The target was a protein annotated as nuclear protein SET, from Sphingomonadaceae, possibly just one domain of it. The site was a patch of strands and loops with a helix at one side, and the binder was a 64-residue miniprotein. All structures and binding effects described here were predicted by computer, not measured at the bench.

Target: MTSAPDRATARQDDDDEALEVVRLDELRGLGVRARRAFPAGDVIHRFAGVVSETLCQHSLQVDASRHISGTRYIGYLSHGCDPNARLDMTGFTLAALRDIKAGDIVTVDYAATEDRLHRQFACRCAAPACRGWITGRDERPNAEGEQWLATRDVR

Starting binder: MRPDDEALSDDELERIAEREIAEQLALDPKEIYIDADGRVYDFGEFPSIEEFLEIFRRHFRRSR

Here is the predicted structure of the unmutated complex.
């Protein structure tokens, strides 16, 4: 007979979860919502996952050749051109760049970690300095992106 | 009324993550898992995918 460890019964109350995955809409799909406030600079979440050279739907780039997948929240983060959070792919943390309130959608800049995106897209973040068409940091707009940009005034 | 119906349940998140991990392991069983404390687990040293998935589920359910 094995007793449950006392650790399993302690402190860690139901309120420890900081984040939740939510459906934003059919176009944007899933996103991550903060369940409580985080002051600028706070670590929001420490993540874990499988690191490999294989890409999958919600993997994130760790370094030049490896990706992390199977994370609880991080693969669902939305892109923002003026993001409210930042990933550290060495220490595996998500931290607030500015004050985040309960209910806010957590955003990161995909180009801060990804050399190339699996799929480039038109941004809907509405930030004043929105880049319009979103790519990884080491690529240029693909054919769809070039056409999209040509039909929009660039200033 | 209950919390936001738009949120995915823990069971749904776990099922999606387990499916993705099982698919990766079928392609390359030498992948590694790094937990939130930085501990490294080499998949090629597990006796079965089920034993790995039990470790994964434990950490996934407790991730913050």
């Amino acid at each position: 007979m094995t007793s449950a460890p006392d650790r399993a019964t302690a402190r860690q109350d139901d309120d420890d979860e900081a984040l939740e995955v939510v459906r934003l809409d059919e176009l944007r799909g899933l996103g991550v919502r903060a369940r409580r406030a985080f002051p600028a600079g706070d670590v929001i979440h420490r993540f874990a996952g499988v690191v490999s050279e294989t890409l999958c739907q919600h993997s994130l780039q760790v370094d030049a050749s490896r990706h992390i997948s199977g994370t609880r929240y991080i693969g669902y983060l939305s892109h923002g051109c003026d993001p409210n959070a930042r990933l550290d792919m060495t220490g595996f943390t998500l931290a607030a760049l500015r004050d985040i309130k309960a209910g806010d959608i957590v955003t990161v800049d995909y180009a801060a970690t990804e050399d190339r995106l699996h799929r480039q897209f038109a941004c809907r973040c509405a930030a004043p300095a929105c880049r319009g068409w979103i790519t990884g940091r080491d690529e240029r707009p693909n054919a769809e992106g070039e056409q999209w940009l040509a039909t929009r005034d660039v200033r | 009324m209950r919390p936001d119906d738009e949120a995915l349940s823990d069971d749904e998140l776990e099922r999606i993550a387990e499916r993705e991990i099982a698919e990766q392991l079928a392609l390359d069983p030498k992948e590694i898992y790094i937990d939130a404390d930085g501990r490294v687990y080499d998949f090629g040293e597990f006796p079965s995918i089920e034993e790995f998935l039990e470790i994964f589920r434990r950490h996934f359910r407790r991730s913050r």

At the start, the binder's strand paired with the target backbone at G49 and V51, its two helices lay against the region around target G70, and its N-terminal loop ran along target V21 and R23. Each trial altered the best binder so far, the parent, and its changes were dropped unless noted.

## Trial 1

A17→I/I34→F enlarged an alanine that grazed target G70 and a strand residue that paired with target G49 and packed against V51 and F92. The pair was predicted to destabilize the complex, and no reliable pose emerged. Either larger side chain could have crowded the interface.

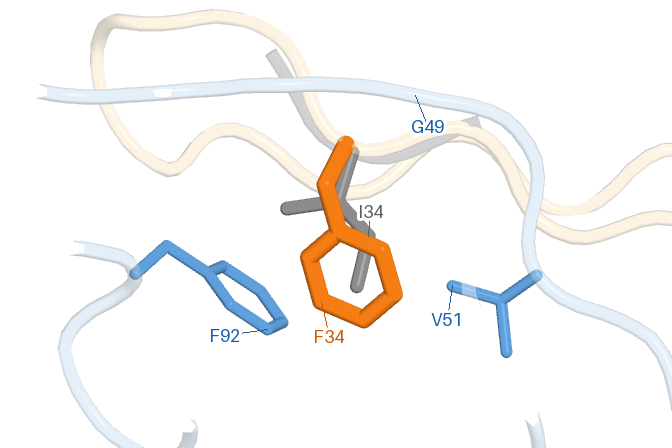
I34→F beside target G49, V51 and F92, with the old side chain gray, the new one orange and the target's residues blue. In every panel, a dashed line is a polar contact in that particular model; the description keeps to bonds found in a majority of the models.

## Trial 2

L13→S replaced a first-helix leucine resting on target V21 and Y76. The prediction was strong destabilization, with no dependable pose. Serine was probably too small and polar to cover these hydrophobic side chains.

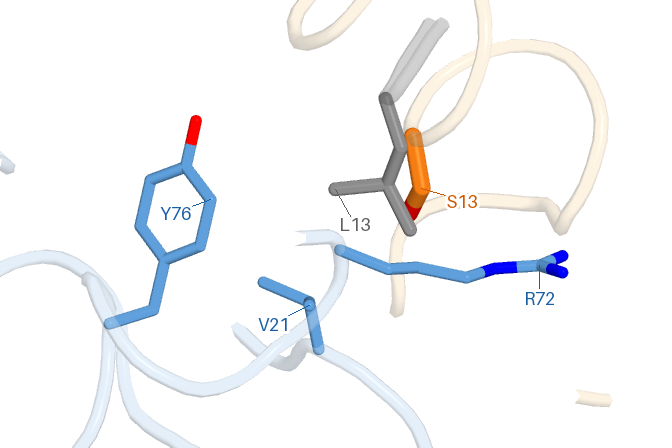
L13→S with target V21, R72 and Y76.

## Trial 3

L13→W/D35→N changed that same leucine and a strand aspartate that brushed target A48. This was predicted to destabilize the complex severely, leaving the pose uncertain. Tryptophan may have been too bulky, though D35→N could have contributed.

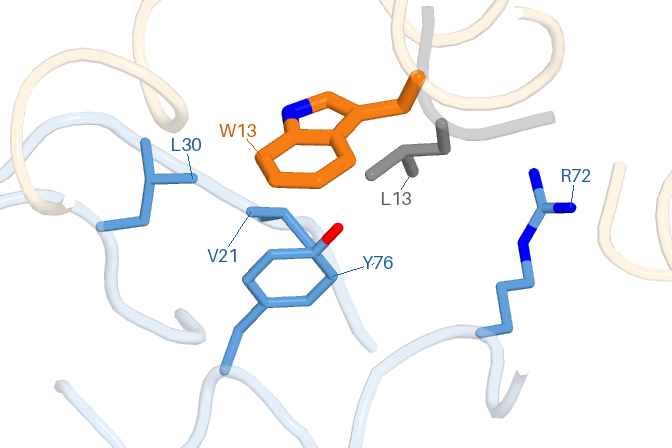
L13→W, overlaid on the parent's pose, with target V21, L30, R72 and Y76.

## Trial 4

L13→F put a phenyl ring in place of the leucine on target V21 and Y76. It was predicted to destabilize the complex, again without a trustworthy pose. With smaller and larger replacements both faring worse, the spot seemed to need leucine's size and shape as well as hydrophobicity.

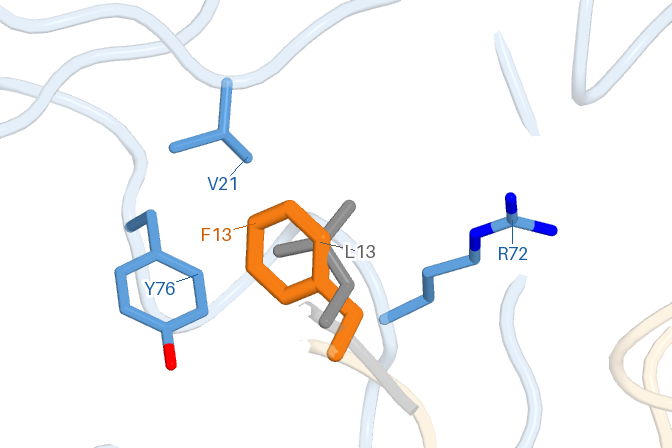
L13→F with target V21, R72 and Y76.

## Trial 5

Q24→V/S63→Q changed a residue in each helix. Q24 had hydrogen-bonded to target S52, S69 and the T54 backbone, while S63 skimmed target H45 and R72. Together they were predicted to stabilize the complex, and the variant became the parent.

In a shifted pose, V24 packed against target V50 and S69, and Q63 had no lasting contact. Binder I16 and E20 engaged target Y76, while L13 lost its packing on target V21. Nonpolar packing may have been worth more than glutamine's hydrogen bonds, but neither change was tested alone.

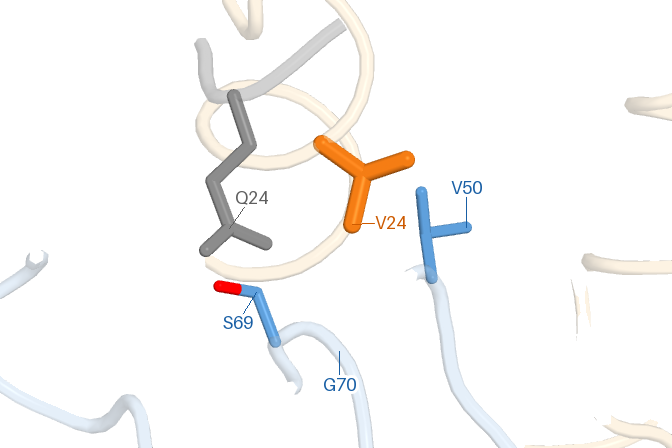
Q24→V with target V50, S69 and G70, the old binder overlaid on the new pose.

## Trial 6

D37→E lengthened a loop residue in faint contact with target R7 and R46. The complex was predicted to be destabilized. E37 found no stable partner, and binder E31 lost its backbone bond to target V51, so the extra reach apparently bought nothing and may have disturbed the strand pairing.

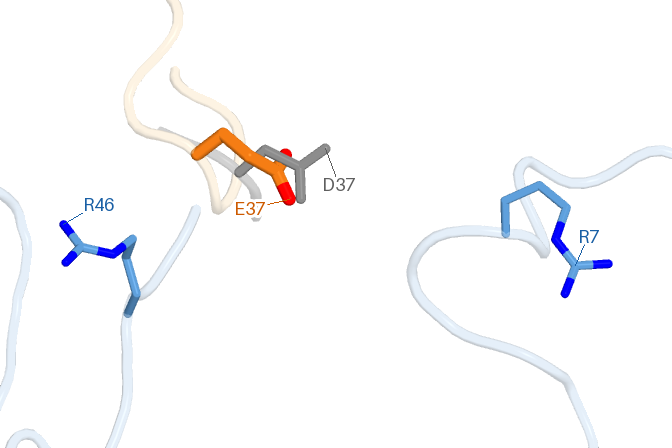
D37→E with target R7 and R46.

## Trial 7

D4→Y/L8→Y/I34→F introduced three aromatic rings. D4 had no regular partner, L8 nestled against target V21, V22, R23 and L30, and I34 contacted target G49 and F92. Strong destabilization was predicted, and the binder could not be placed reliably. Crowding at position 8 or 34 was plausible, and I34→F had also featured in trial 1.

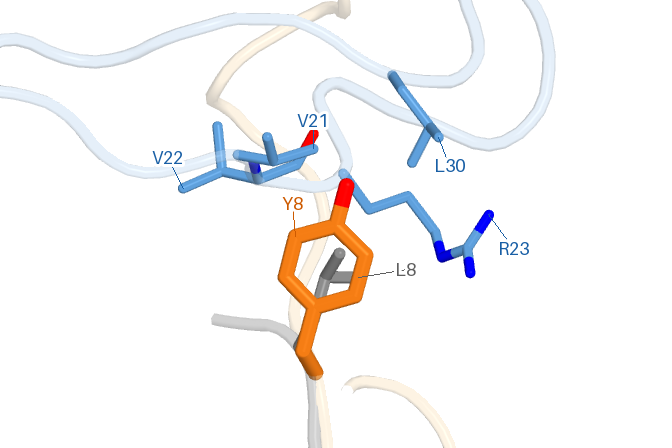
L8→Y, overlaid on the parent's pose, with target V21, V22, R23 and L30.

## Trial 8

L8→D/I32→L/A36→W altered the leucine against target V21, V22, R23 and L30, a strand residue paired with and packed on target V51, and a loop alanine grazing target R46 and A48. The set was predicted to destabilize the complex greatly.

The pose moved. D8 formed a salt bridge with target R23, L32 kept only the backbone bond, and W36 lay on target A48. The salt bridge probably could not repay the hydrophobic packing lost at positions 8 and 32.

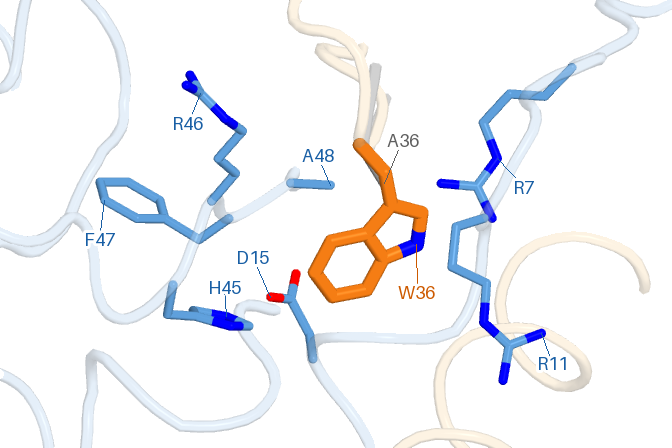
A36→W with target residues including H45, R46, F47 and A48.

## Trial 9

E20→S/V24→Y/K30→V replaced a glutamate hydrogen-bonded to target Y76 and the R72 backbone, a valine on target V50 and S69, and a loop lysine on target V50. The predicted result was a heavily destabilized complex with no clear pose. Serine likely lacked glutamate's reach, and tyrosine may have overfilled valine's space.

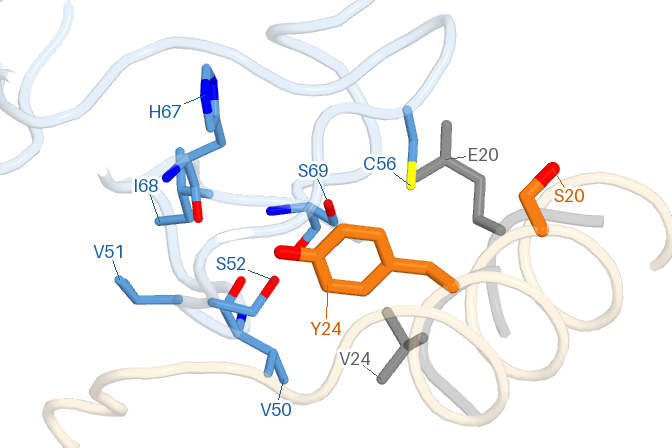
V24→Y/E20→S, overlaid on the parent's pose, with target residues including V50, S52, C56 and S69.

## Trial 10

E12→K/E31→D/F60→H changed three interface residues. E12 had a salt bridge to target R23, E31 had one to target R66 while sitting near target E53, and F60 leaned on target R72. They were predicted to destabilize the complex sharply, and no credible pose was found. Lysine facing arginine could have been repulsive, though the causes could not be separated.

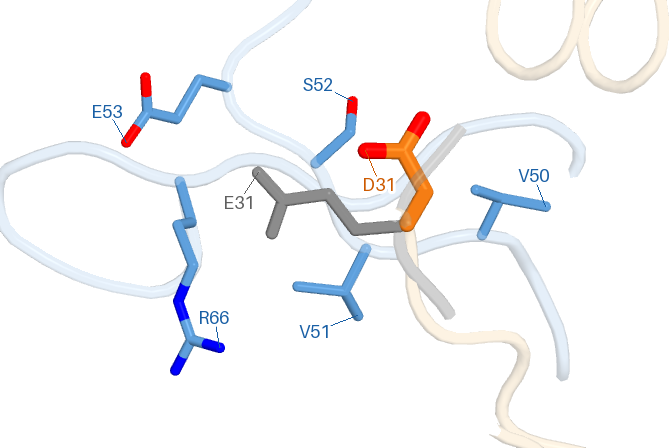
E31→D with target V50, V51, S52, E53 and R66.

## Trial 11

I21→V/L27→A/A36→L shortened two first-helix residues and enlarged one in a loop. I21 lacked a consistent contact, L27 packed against target V50 and T54, and A36 brushed target R46 and A48. The trio was predicted to stabilize the complex and was carried forward.

The binder resettled with V21 on target V50, A27 just reaching target T54, and L36 on target A48. Binder L13 regained target V21, and D10 its salt bridge to target R72. Smaller side chains may have let the helix seat better, though the credit belonged to the set.

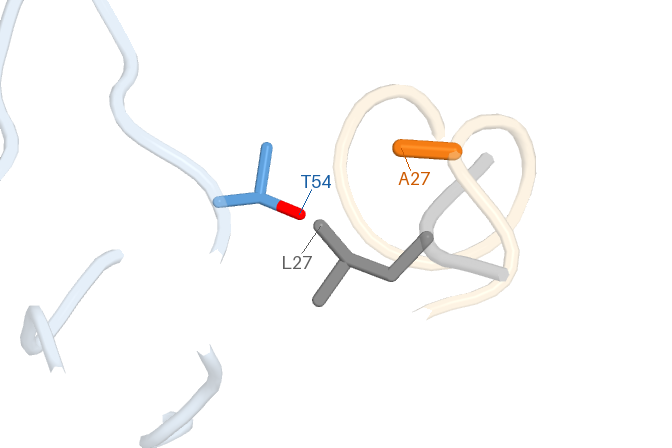
L27→A with target T54, the old binder overlaid on the new pose.

## Trial 12

A17→L enlarged the first-helix alanine, now packed against target G70. A large destabilization was predicted. L17 reached target G70, T71, R72 and Y76, but binder E20 lost contacts with target C56 and H58, and F60 lost target T71. The added bulk probably displaced its neighbors, which would also fit the isoleucine in trial 1.

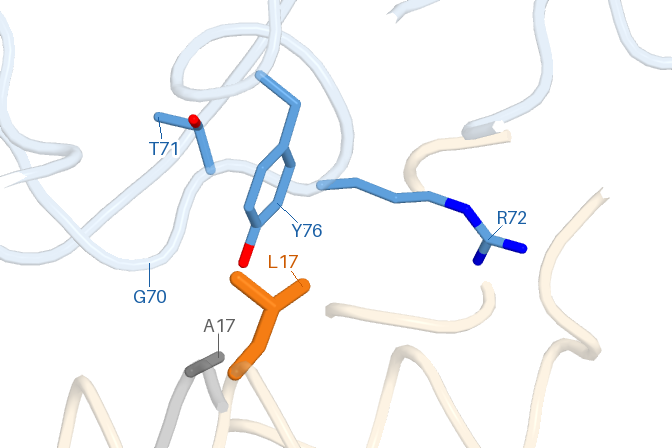
A17→L with target G70, T71, R72 and Y76.

## Trial 13

K30→E reversed the charge of a loop residue that by then had no steady partner. It was predicted to destabilize the complex markedly, with the pose left in doubt. The contacts did not explain this, although repulsion from nearby target E53 was possible.

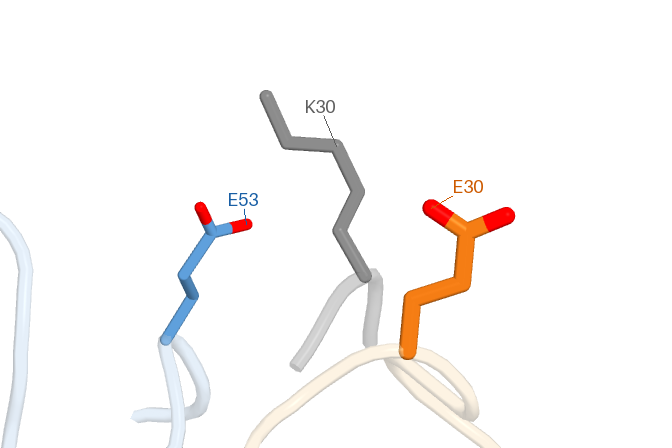
K30→E, overlaid on the parent's pose, with target E53.

## Trial 14

F56→L removed a second-helix ring lying on target V50 and G70. The complex came out strongly destabilized in the prediction. L56 held no lasting contact, which suggested that leucine could not span the gap to the flat surface at the glycine.

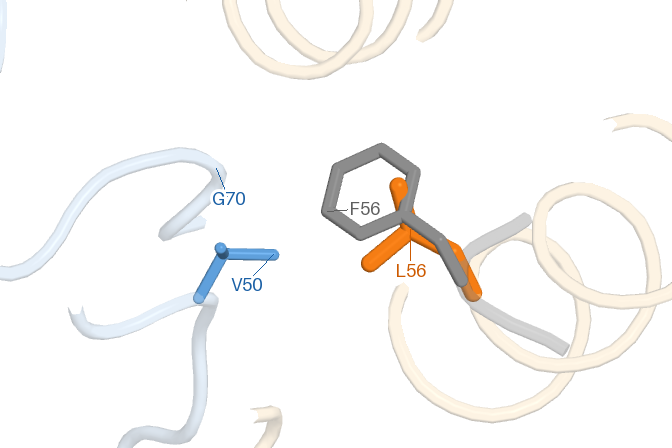
F56→L with target V50 and G70.

## Trial 15

I32→T made a strand residue more polar where, in this parent, it only skimmed target V50 and V51. Predicted stability was essentially unchanged. T32 lightly touched the same residues plus target S52. Threonine, also β-branched, probably preserved the strand's shape.

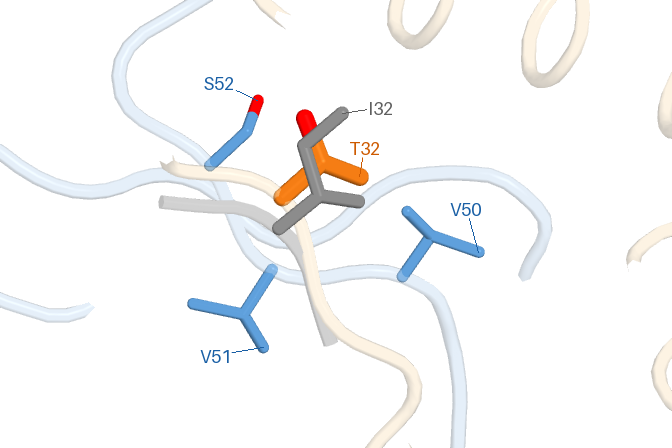
I32→T with target V50, V51 and S52.

## Trial 16

E31→A trimmed the glutamate just before the strand, by now only grazing target V51 and S52. This was predicted to stabilize the complex greatly, and it gave the new parent.

A31 itself made little contact, but binder D28 now packed on target S52 and V24 on target C56, while E20 traded a backbone bond at target H58 for one to the side chain. Removing a long, poorly paired acid near target E53 likely let the neighbors settle. The aspartate in trial 10 had kept that charge.

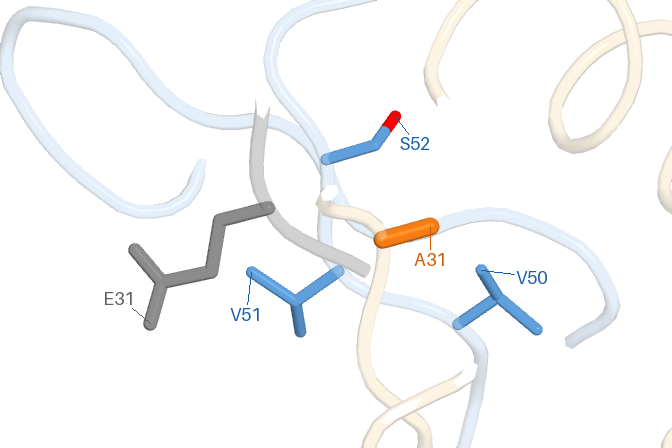
E31→A with target V50, V51 and S52, the old binder overlaid on the new pose.

## Trial 17

I34→V/L36→Y/F60→L changed three packing residues. I34 rested on target V51 and F92, L36 on target R46, F47 and A48, and F60 on target G70, T71 and R72. The combination was predicted to destabilize the complex substantially.

V34 kept target F92 and the G49 backbone bond but lost V51, while Y36 and L60 made only glancing contact. Binder Q63 and R64 also lost partners. Poorer packing at all three positions probably added up.

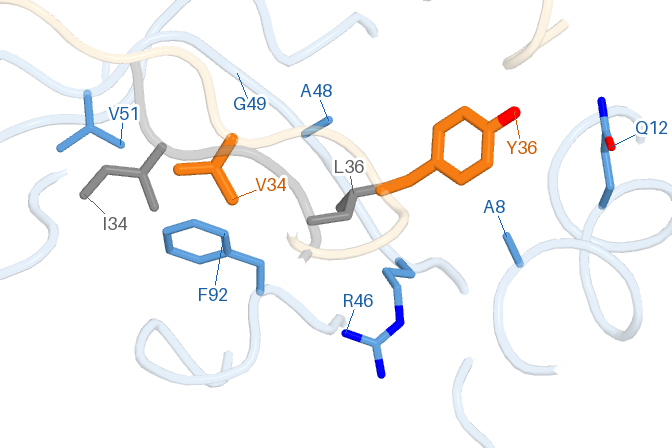
I34→V/L36→Y with target residues including R46, A48, G49, V51 and F92.

## Trial 18

A7→L enlarged an N-terminal loop residue that brushed target E20, V21 and V22. It was predicted to leave stability about the same. L7 packed against target E20 and V22, but this edge was perhaps too exposed for that to matter.

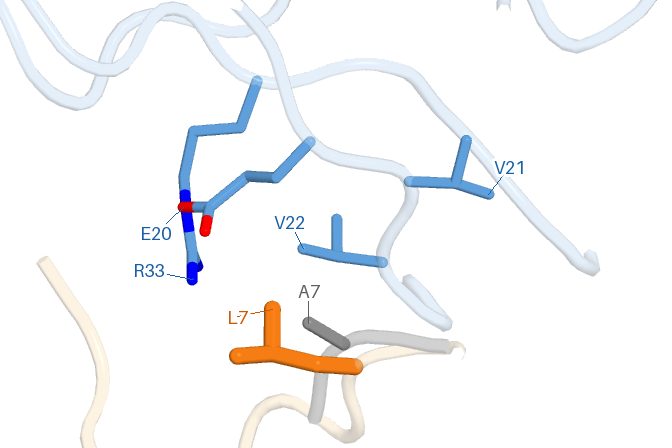
A7→L with target E20, V21, V22 and R33.

## Trial 19

D4→P/A7→V/Y33→H changed an unengaged aspartate, the alanine beside target E20, V21 and V22, and a strand tyrosine on target G49 and V50. No appreciable effect on stability was predicted. P4 stayed free, V7 packed on target E20 and V22, and H33 hydrogen-bonded to the target G49 backbone, possibly offsetting its lost packing on V50.

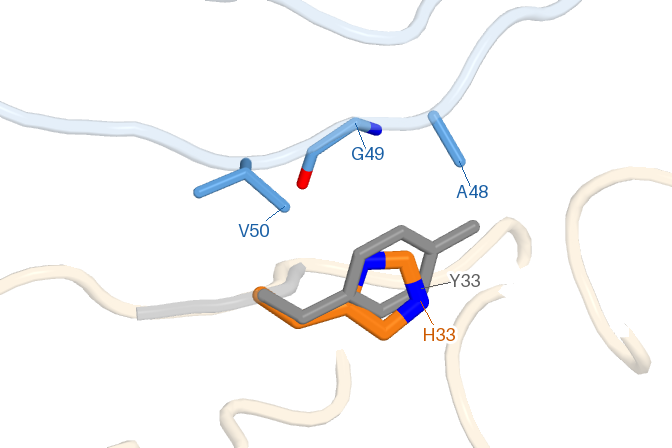
Y33→H with target A48, G49 and V50.

## The final design

The best design came from trial 16 and carried I21→V/Q24→V/L27→A/E31→A/A36→L/S63→Q. It was predicted to form a far more stable complex than the starting binder, with a confidently modelled interface.

Final binder: MRPDDEALSDDELERIAEREVAEVLAADPKAIYIDLDGRVYDFGEFPSIEEFLEIFRRHFRRQR

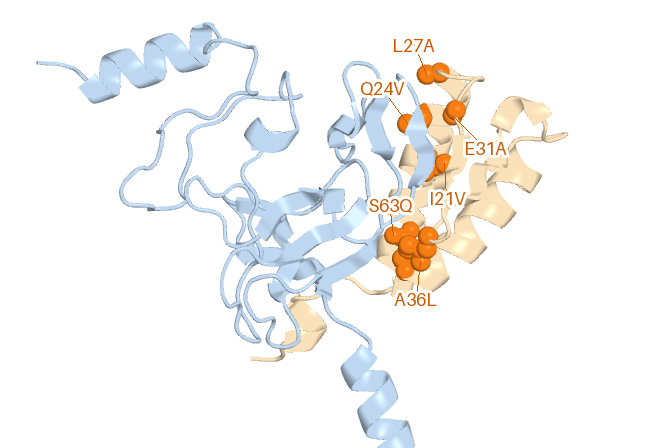
The whole final complex, with the target pale blue, the binder pale orange and the side chains that differ from the start as orange spheres.

The predictions favored a binder strand paired with target G49 and V51, with I34 covering target V51 and F92. Hydrophobic anchors surrounded it: L13 on target V21 and Y76, L8 on target V21 and L30, F56 on target G70, and F60 along target G70 to R72. Evidence was most direct for leucine at 13 and phenylalanine at 56, since the others changed only in combinations.

Compact side chains were favored where the binder approached closely, especially alanine at 17 and 31. Valine at 21 and 24 and leucine at 36 arrived in favorable sets, while binder positions 7 and 32 tolerated some variation. The predictions argued against extra bulk at 13 or 17, a small polar residue at 13, glutamate at 30, 31 or 37, and trading hydrophobic packing for a salt bridge.